Researcher: The target is a hemerythrin-like domain-containing protein from Asticcacaulis: MDIYKYLKKDHDKVADLMEQVISTKDLSERQALFETIKLELSLHADTEEKTFYKAIDDATRSKAVEEKVEHANEEHDEIREYLGKLTKTPLTDELWIETFGEFKHSVAHHVEEEEGDIFEKAKKYLSQEEAVQLAKDMDALKKQAKKEMAVSAPAPLPAE

The starting minibinder is: QSFPEMVQSTLDRIAAHSEEGKRLADEFLELAKNADPELAKYVVGGSIQLIIAARFLADDDDEDEFLDALTAVLRNFVEEIKAAQ

Predicted structure:
């Protein structure tokens, strides 16, 4: 599995979770889905920046590629901002689902640009062997973080 | 399916995995059955956390390691519910 298939797998998992948030009427399920999305997207963005984006930046001095990676990082920050806003907004607030729809659109826009233009540009500078190694590196970082989170996380108090 | 059914399915997998898992699942269900309104909030919170962990850890290649991690999550939460009594 190379980094392109690895990232698409993560993107598809999050997209499915986001669709479930919209379709569920159970607030406990919606909370569990949102908290799962928050963990998955935060870990995905953090590890992607350390592996895939860093490798692209290291592979070329192209101004056009540098601008694409910077834009992608800005989109990650926008996603983090939405996650913060949704975390502060009670799930029972009528504006929560509207804000979630905006967040979902922002994520979809980022994914579309990444799987299109960024992947095409990355393939010009990264060999297939490097793409396979990046997937292994990202997976190792995520697995280590998931183990630490599972062992040490306190149980949250229930939402009201 | 429904959120309660997802919680029960997860508890069943933990219970089938180990003797500790069986004990913890039985204890969680007993605590849930006997919960007053205040304790019920912690039971709902634990159910939510269990499903978060199951979903977040689902990509683990090792089924035993995955279920060991879920068992540890359940253990910590059962202890928290009991401490809240």
């Amino acid at each position: 599995m190379d980094i392109y298939k690895y990232l698409k797998k993560d993107h598809d998992k999050v997209a499915d979770l986001m669709e479930q948030v919209i379709s569920t009427k159970d607030l406990s399920e919606r909370q569990a889905l949102f908290e799962t999305i928050k963990l998955e997207l935060s870990l995905h963005a953090d590890t992607e920046e350390k592996t895939f984006y860093k490798a692209i930046d290291d592979a070329t001095r192209s101004k056009a590629v540098e601008e694409k990676v910077e834009h992608a990082n800005e989109e990650h920050d926008e996603i983090r901002e939405y996650l913060g806003k949704l975390t502060k907004t009670p799930l029972t607030d009528e504006l929560w689902i509207e804000t979630f729809g905006e967040f979902k659109h922002s994520v979809a826009h980022h994914v579309e640009e990444e799987e299109g233009d960024i992947f095409e540009k990355a393939k010009k500078y990264l060999s297939q062997e490097e793409a396979v190694q990046l997937a292994k590196d990202m997976d190792a970082l995520k697995k280590q973080a998931k183990k630490e989170m599972a062992v040490s996380a306190p149980a949250p108090l229930p939402a009201e | 399916q429904s959120f309660p059914e997802m919680v029960q399915s997860t508890l069943d997998r933990i219970a089938a995995h180990s003797e500790e898992g069986k004990r913890l699942a039985d204890e969680f269900l007993e605590l849930a059955k006997n919960a007053d309104p205040e304790l019920a909030k912690y039971v709902v919170g634990g159910s939510i956390q269990l499903i978060i962990a199951a979903r977040f850890l689902a990509d683990d290649d090792d089924e035993d390691e995955f279920l060991d991690a879920l068992t540890a999550v359940l253990r910590n939460f059962v202890e928290e519910i009991k401490a809240a009594q």

Modeller: All structures and binding effects here, however plausible, are computed rather than measured.

Researcher: Binder R55, in helix 3, touches target K13, L33 and T36 and salt-bridges E29. In binder helix 4, E65 pairs with target K147 and E80 grazes A155. Does R55E+E65S+E80H favour complex formation?

Modeller: Formation is predicted to be strongly disfavoured. No reliable pose emerges. Removing the charge pairs and placing an acid near target E29 could explain this, though the replacements aren't separated.

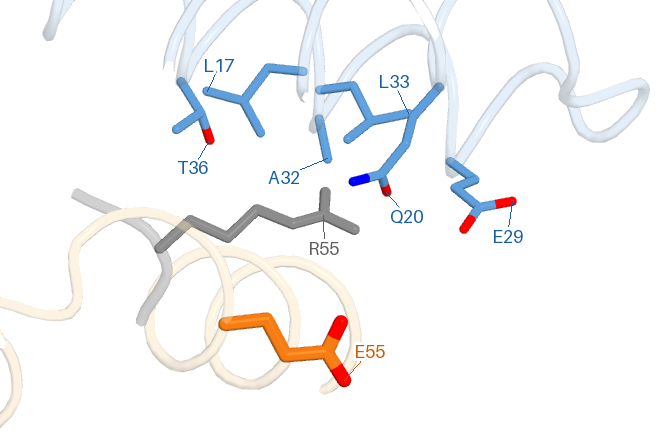
R55E, old side chain gray and new orange, with target L17, E29, L33 and T36 in blue. The close-ups each come from a single predicted structure, whose polar contacts are dashed; the text counts only contacts that most of the models share.

Researcher: Binder V44, in helix 3, just brushes target S28. Which binds more strongly, V44E or the parent sequence?

Modeller: The variant is predicted to be stronger and becomes the parent sequence. E44 hydrogen-bonds to target S28 and rests against A159, while binder Y42 gains target P158. A carboxylate probably suits the serine hydroxyl better than valine does.

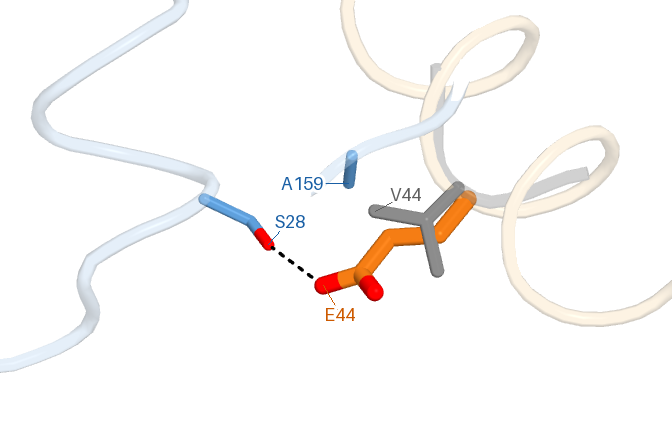
V44E with target S28 and A159.

Researcher: Binder loop residue D61 salt-bridges target K143. Does D61A improve binding?

Modeller: No, predicted binding declines sharply, leaving no dependable pose. Alanine cannot pair with lysine, so that charge pair may help anchor the loop.

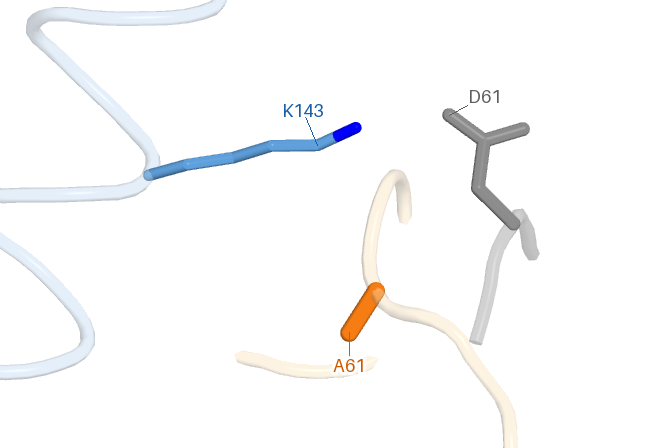
D61A laid onto the parent's pose, with target K143.

Researcher: Binder G45, in helix 3, lightly touches target P156, L157 and A159. Does G45W make the binder stick better?

Modeller: No, modelled binding stays roughly level, so glycine remains. W45 lies against target A155, P156 and P158 and hydrogen-bonds to P156's backbone. Binder Q49 moves from target P156 to A155. The added contacts bring no evident benefit.

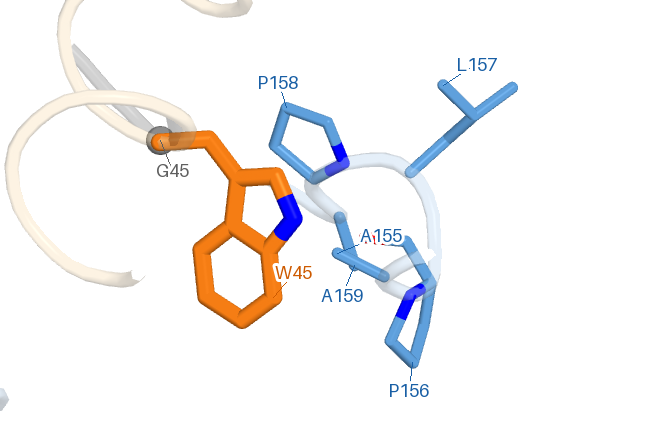
G45W with target A155 through A159.

Researcher: Binder F3, in helix 1, sits against target S28 and E29. Would F3Y hurt the grip?

Modeller: Yes, it is expected to weaken binding greatly. Y3 keeps only S28. Binder M6, Y42 and I51 lose their packing, although E44 gains target P158. The added hydroxyl may unsettle the fit.

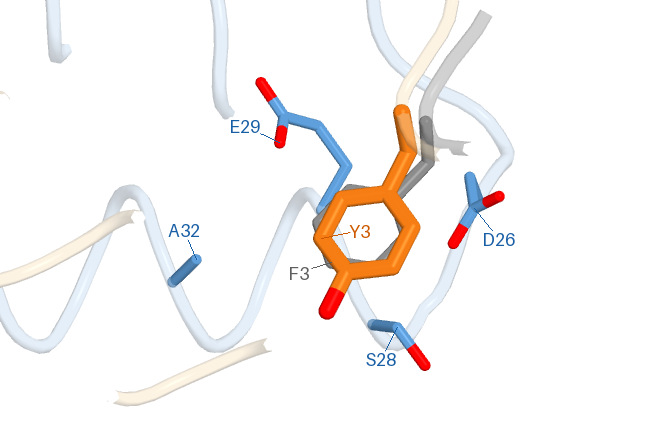
F3Y with target D26, S28, E29 and A32.

Researcher: Binder E44 hydrogen-bonds to target S28 and contacts A159. Is binding lost with E44F?

Modeller: Yes, computed binding falls steeply, with no trustworthy placement. Phenylalanine, like valine, cannot make that side-chain hydrogen bond, suggesting a preference for polarity here.

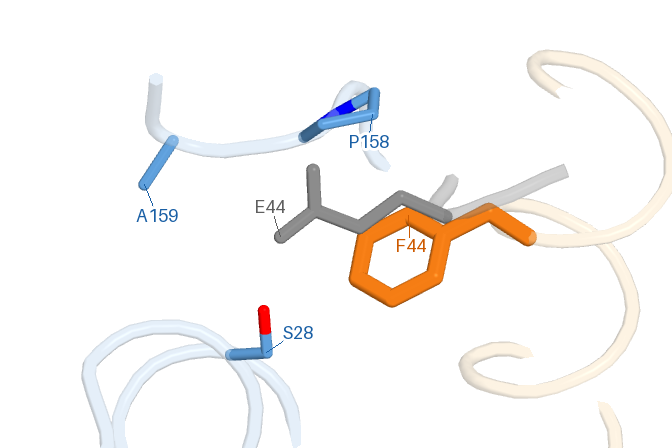
E44F with target S28, P158 and A159.

Researcher: Binder G45 skims the target's tail, Q49 in helix 3 contacts target P156, and loop residue D59 grazes target K143. Is complex formation favoured by G45W+Q49V+D59W?

Modeller: It is heavily disfavoured in the prediction, without a settled pose. G45W alone is neutral, so suspicion falls on Q49V, D59W or the combination.

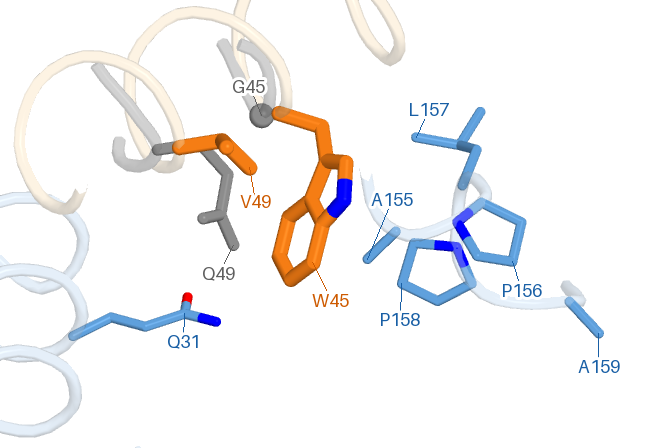
G45W+Q49V with target Q31 and A155 through A159.

Researcher: In binder helix 3, I48 contacts target S28, Q31 and A32, R55 contacts L33 and T36, and A58 has no regular partner. How does I48M+R55K+A58S rank against the parent sequence?

Modeller: The parent is predicted to bind more strongly. M48 and K55 keep those partners, K55 adds a backbone hydrogen bond with target K13, and S58 brushes it. Binder F3 trades target E29 for D26, Q49 leaves P156, and E44 loses its bond to S28. These indirect losses may matter, but no single replacement can be blamed.

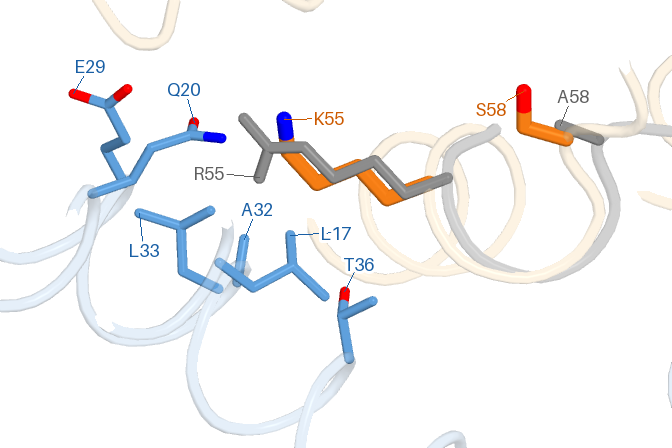
R55K+A58S with target L17, E29, L33 and T36.

Researcher: Binder F56, in helix 3, nestles among target L39, E40, L43, K146 and M149. Binder I48 meets target S28, Q31 and A32, and E80 meets A155. Does I48R+F56G+E80P improve binding?

Modeller: No, modelled binding declines severely, and no convincing complex forms. Losing the ring, crowding in a charge or disrupting helix 4 with proline could each contribute.

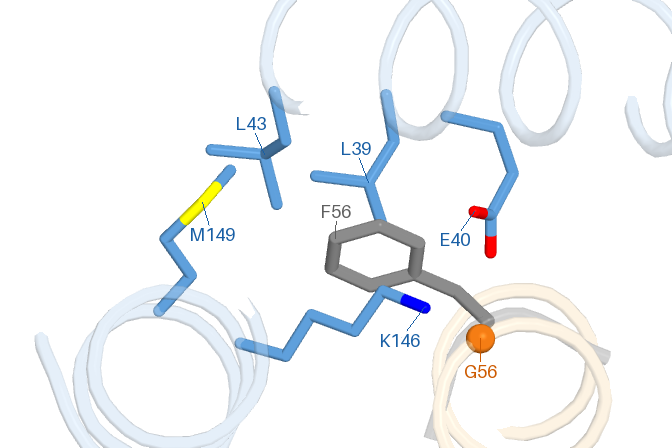
F56G with target L39, E40, L43, K146 and M149.

Researcher: Binder Y42, in helix 3, leans on target P158. Does Y42F make it stick better?

Modeller: No, predicted binding is much worse. F42 has no lasting target contact, although binder E65 gains packing against target K147. The hydroxyl may help position the ring, but the contacts don't show how.

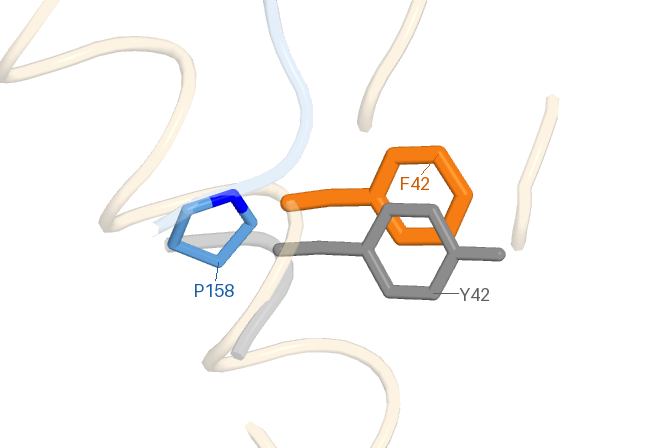
Y42F with target P158.

Researcher: Binder I48 fits against target S28, Q31 and A32. Would I48Y hurt the grip?

Modeller: Yes, binding is expected to weaken greatly, with no credible pose. A rigid aromatic ring is probably too bulky against this target helix.

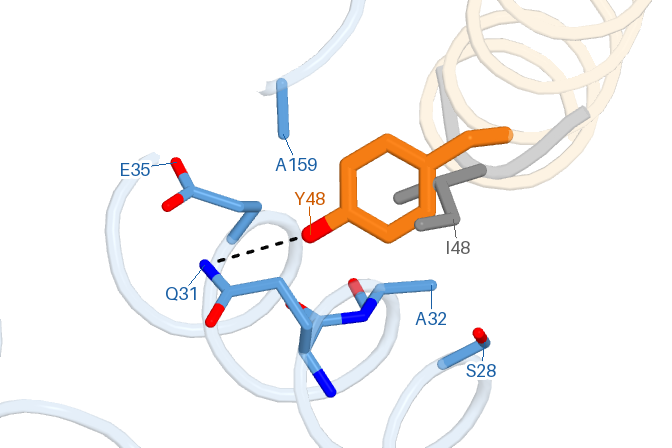
I48Y with target S28, Q31, A32 and E35.

Researcher: Binder F3 contacts target S28 and E29. In helix 3, binder I51 and I52 share target A32, and I52 also reaches E35. Is binding lost with F3W+I51R+I52V?

Modeller: No, it is predicted to be preserved, and the parent sequence stays. The pose shifts: W3 only skims target S28, R51 salt-bridges E29, and V52 touches A32, E35 and T36. Gains may offset lost packing, including that of binder M6 and Y42.

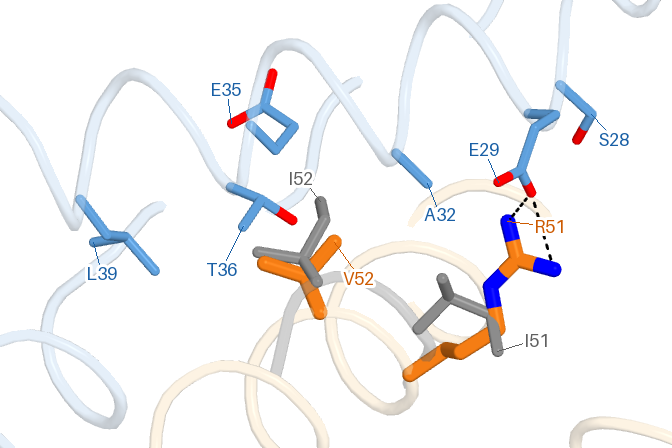
I51R+I52V with target E29, A32, E35 and T36.

Researcher: In binder helix 3, G45 grazes the target's tail, Q49 contacts target P156, and L57 contacts K146 and A150. Does G45M+Q49W+L57Y favour complex formation?

Modeller: The prediction disfavours it. M45 reaches target P158, and Y57 keeps leucine's partners while hydrogen-bonding to their backbones, but W49 finds no stable contact. That loss may outweigh the additions, though the effects aren't isolated.

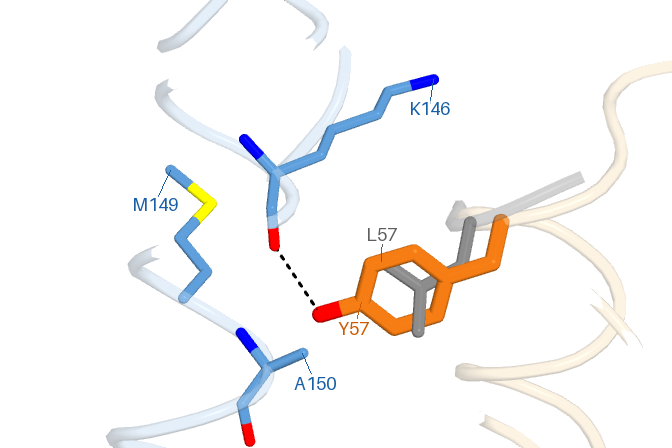
L57Y with target K146, M149 and A150.

Researcher: Binder I52 presses against target A32 and E35. Which binds more strongly, I52A or the parent sequence?

Modeller: The variant is predicted to be far stronger and is carried forward. A52 keeps target E35, while binder K41, I48 and Q49 gain target A159, P156 and E35, respectively. Binder M6 and R55 lose packing. A smaller side chain may let helix 3 settle more comfortably.

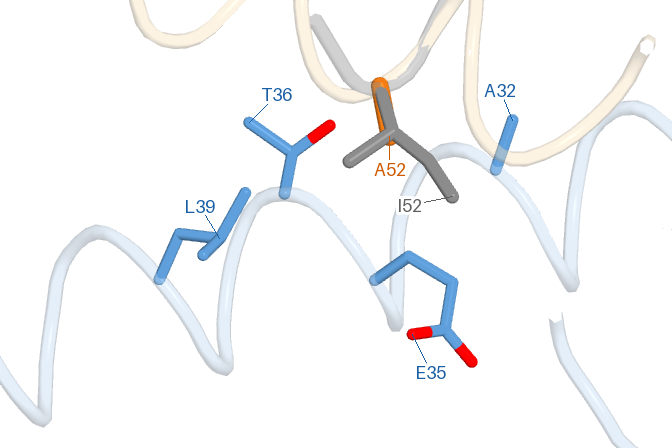
I52A with target A32, E35, T36 and L39.

Researcher: Binder F56 now contacts target L39, E40, L43, K146, M149 and A150. Does F56L improve binding?

Modeller: No, computed binding drops sharply. L56 makes backbone hydrogen bonds with target K13 and K146 but misses L43, M149 and A150. Leucine seems too small to fill this largely nonpolar pocket.

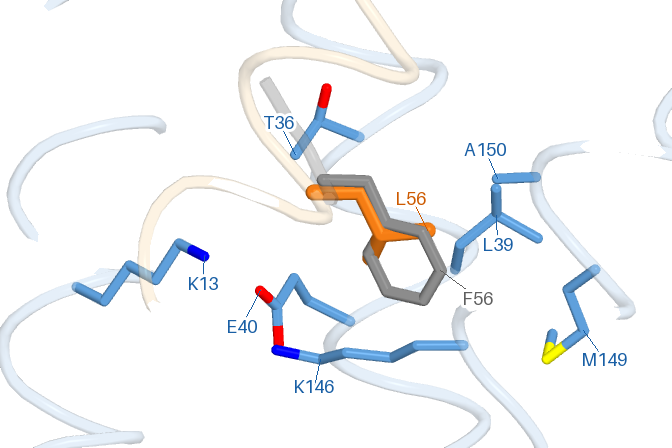
F56L with target K13, L39, E40, K146 and M149.

Researcher: Binder A53, in helix 3, brushes target A150. In helix 4, binder F77 contacts target P154 and A155, while E80 has no consistent partner. Does A53Y+F77I+E80G make the binder stick better?

Modeller: Yes, predicted binding improves, and all three are kept. Y53 rests on target L39 and A153, while I77 and G80 only graze the tail. Binder K41 and Q49 gain hydrogen bonds to the backbone of target A159 and P154. Tyrosine may fill a gap while the smaller residues accommodate the tail, but the credit belongs to the set.

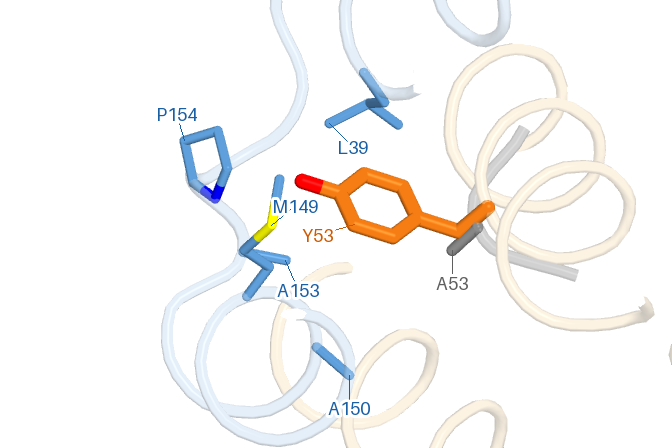
A53Y with target L39, M149, A150, A153 and P154.

Researcher: Which design is best overall?

Modeller: V44E+I52A+A53Y+F77I+E80G, predicted to bind far better than the start: QSFPEMVQSTLDRIAAHSEEGKRLADEFLELAKNADPELAKYVEGGSIQLIAYARFLADDDDEDEFLDALTAVLRNIVEGIKAAQ

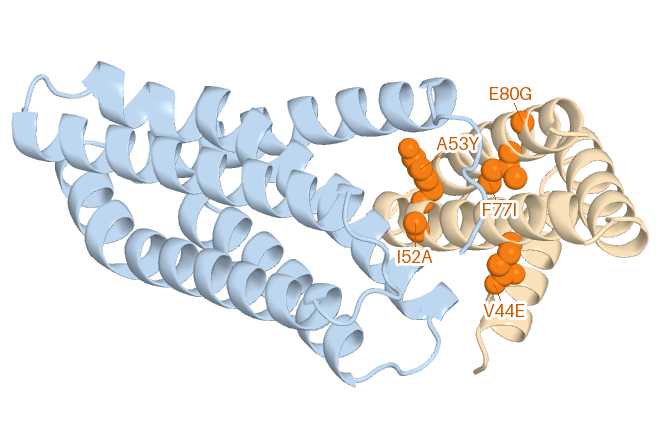
The final complex, target pale blue and binder pale orange, with side chains that differ from the start as orange spheres.

Researcher: What does this target want from a binder?

Modeller: The predictions favour an interface carried by binder helix 3. Phenylalanine at 56 fills the pocket around target L39, L43 and M149, while isoleucine at 48 and a small alanine at 52 fit beside target A32. Glutamate at 44 supplies a hydrogen bond to target S28. Binder Y53 is favoured in company with I77 and G80.

They also favour keeping binder F3, Y42 and the D61 pairing with target K143. Support for binder Q49, R55 and E65 is less direct, coming from combined replacements. They argue against aromatics at 44 or 48, shrinking 56, adding a hydroxyl at 3 or removing it at 42, and extra bulk at 45 offers no clear gain.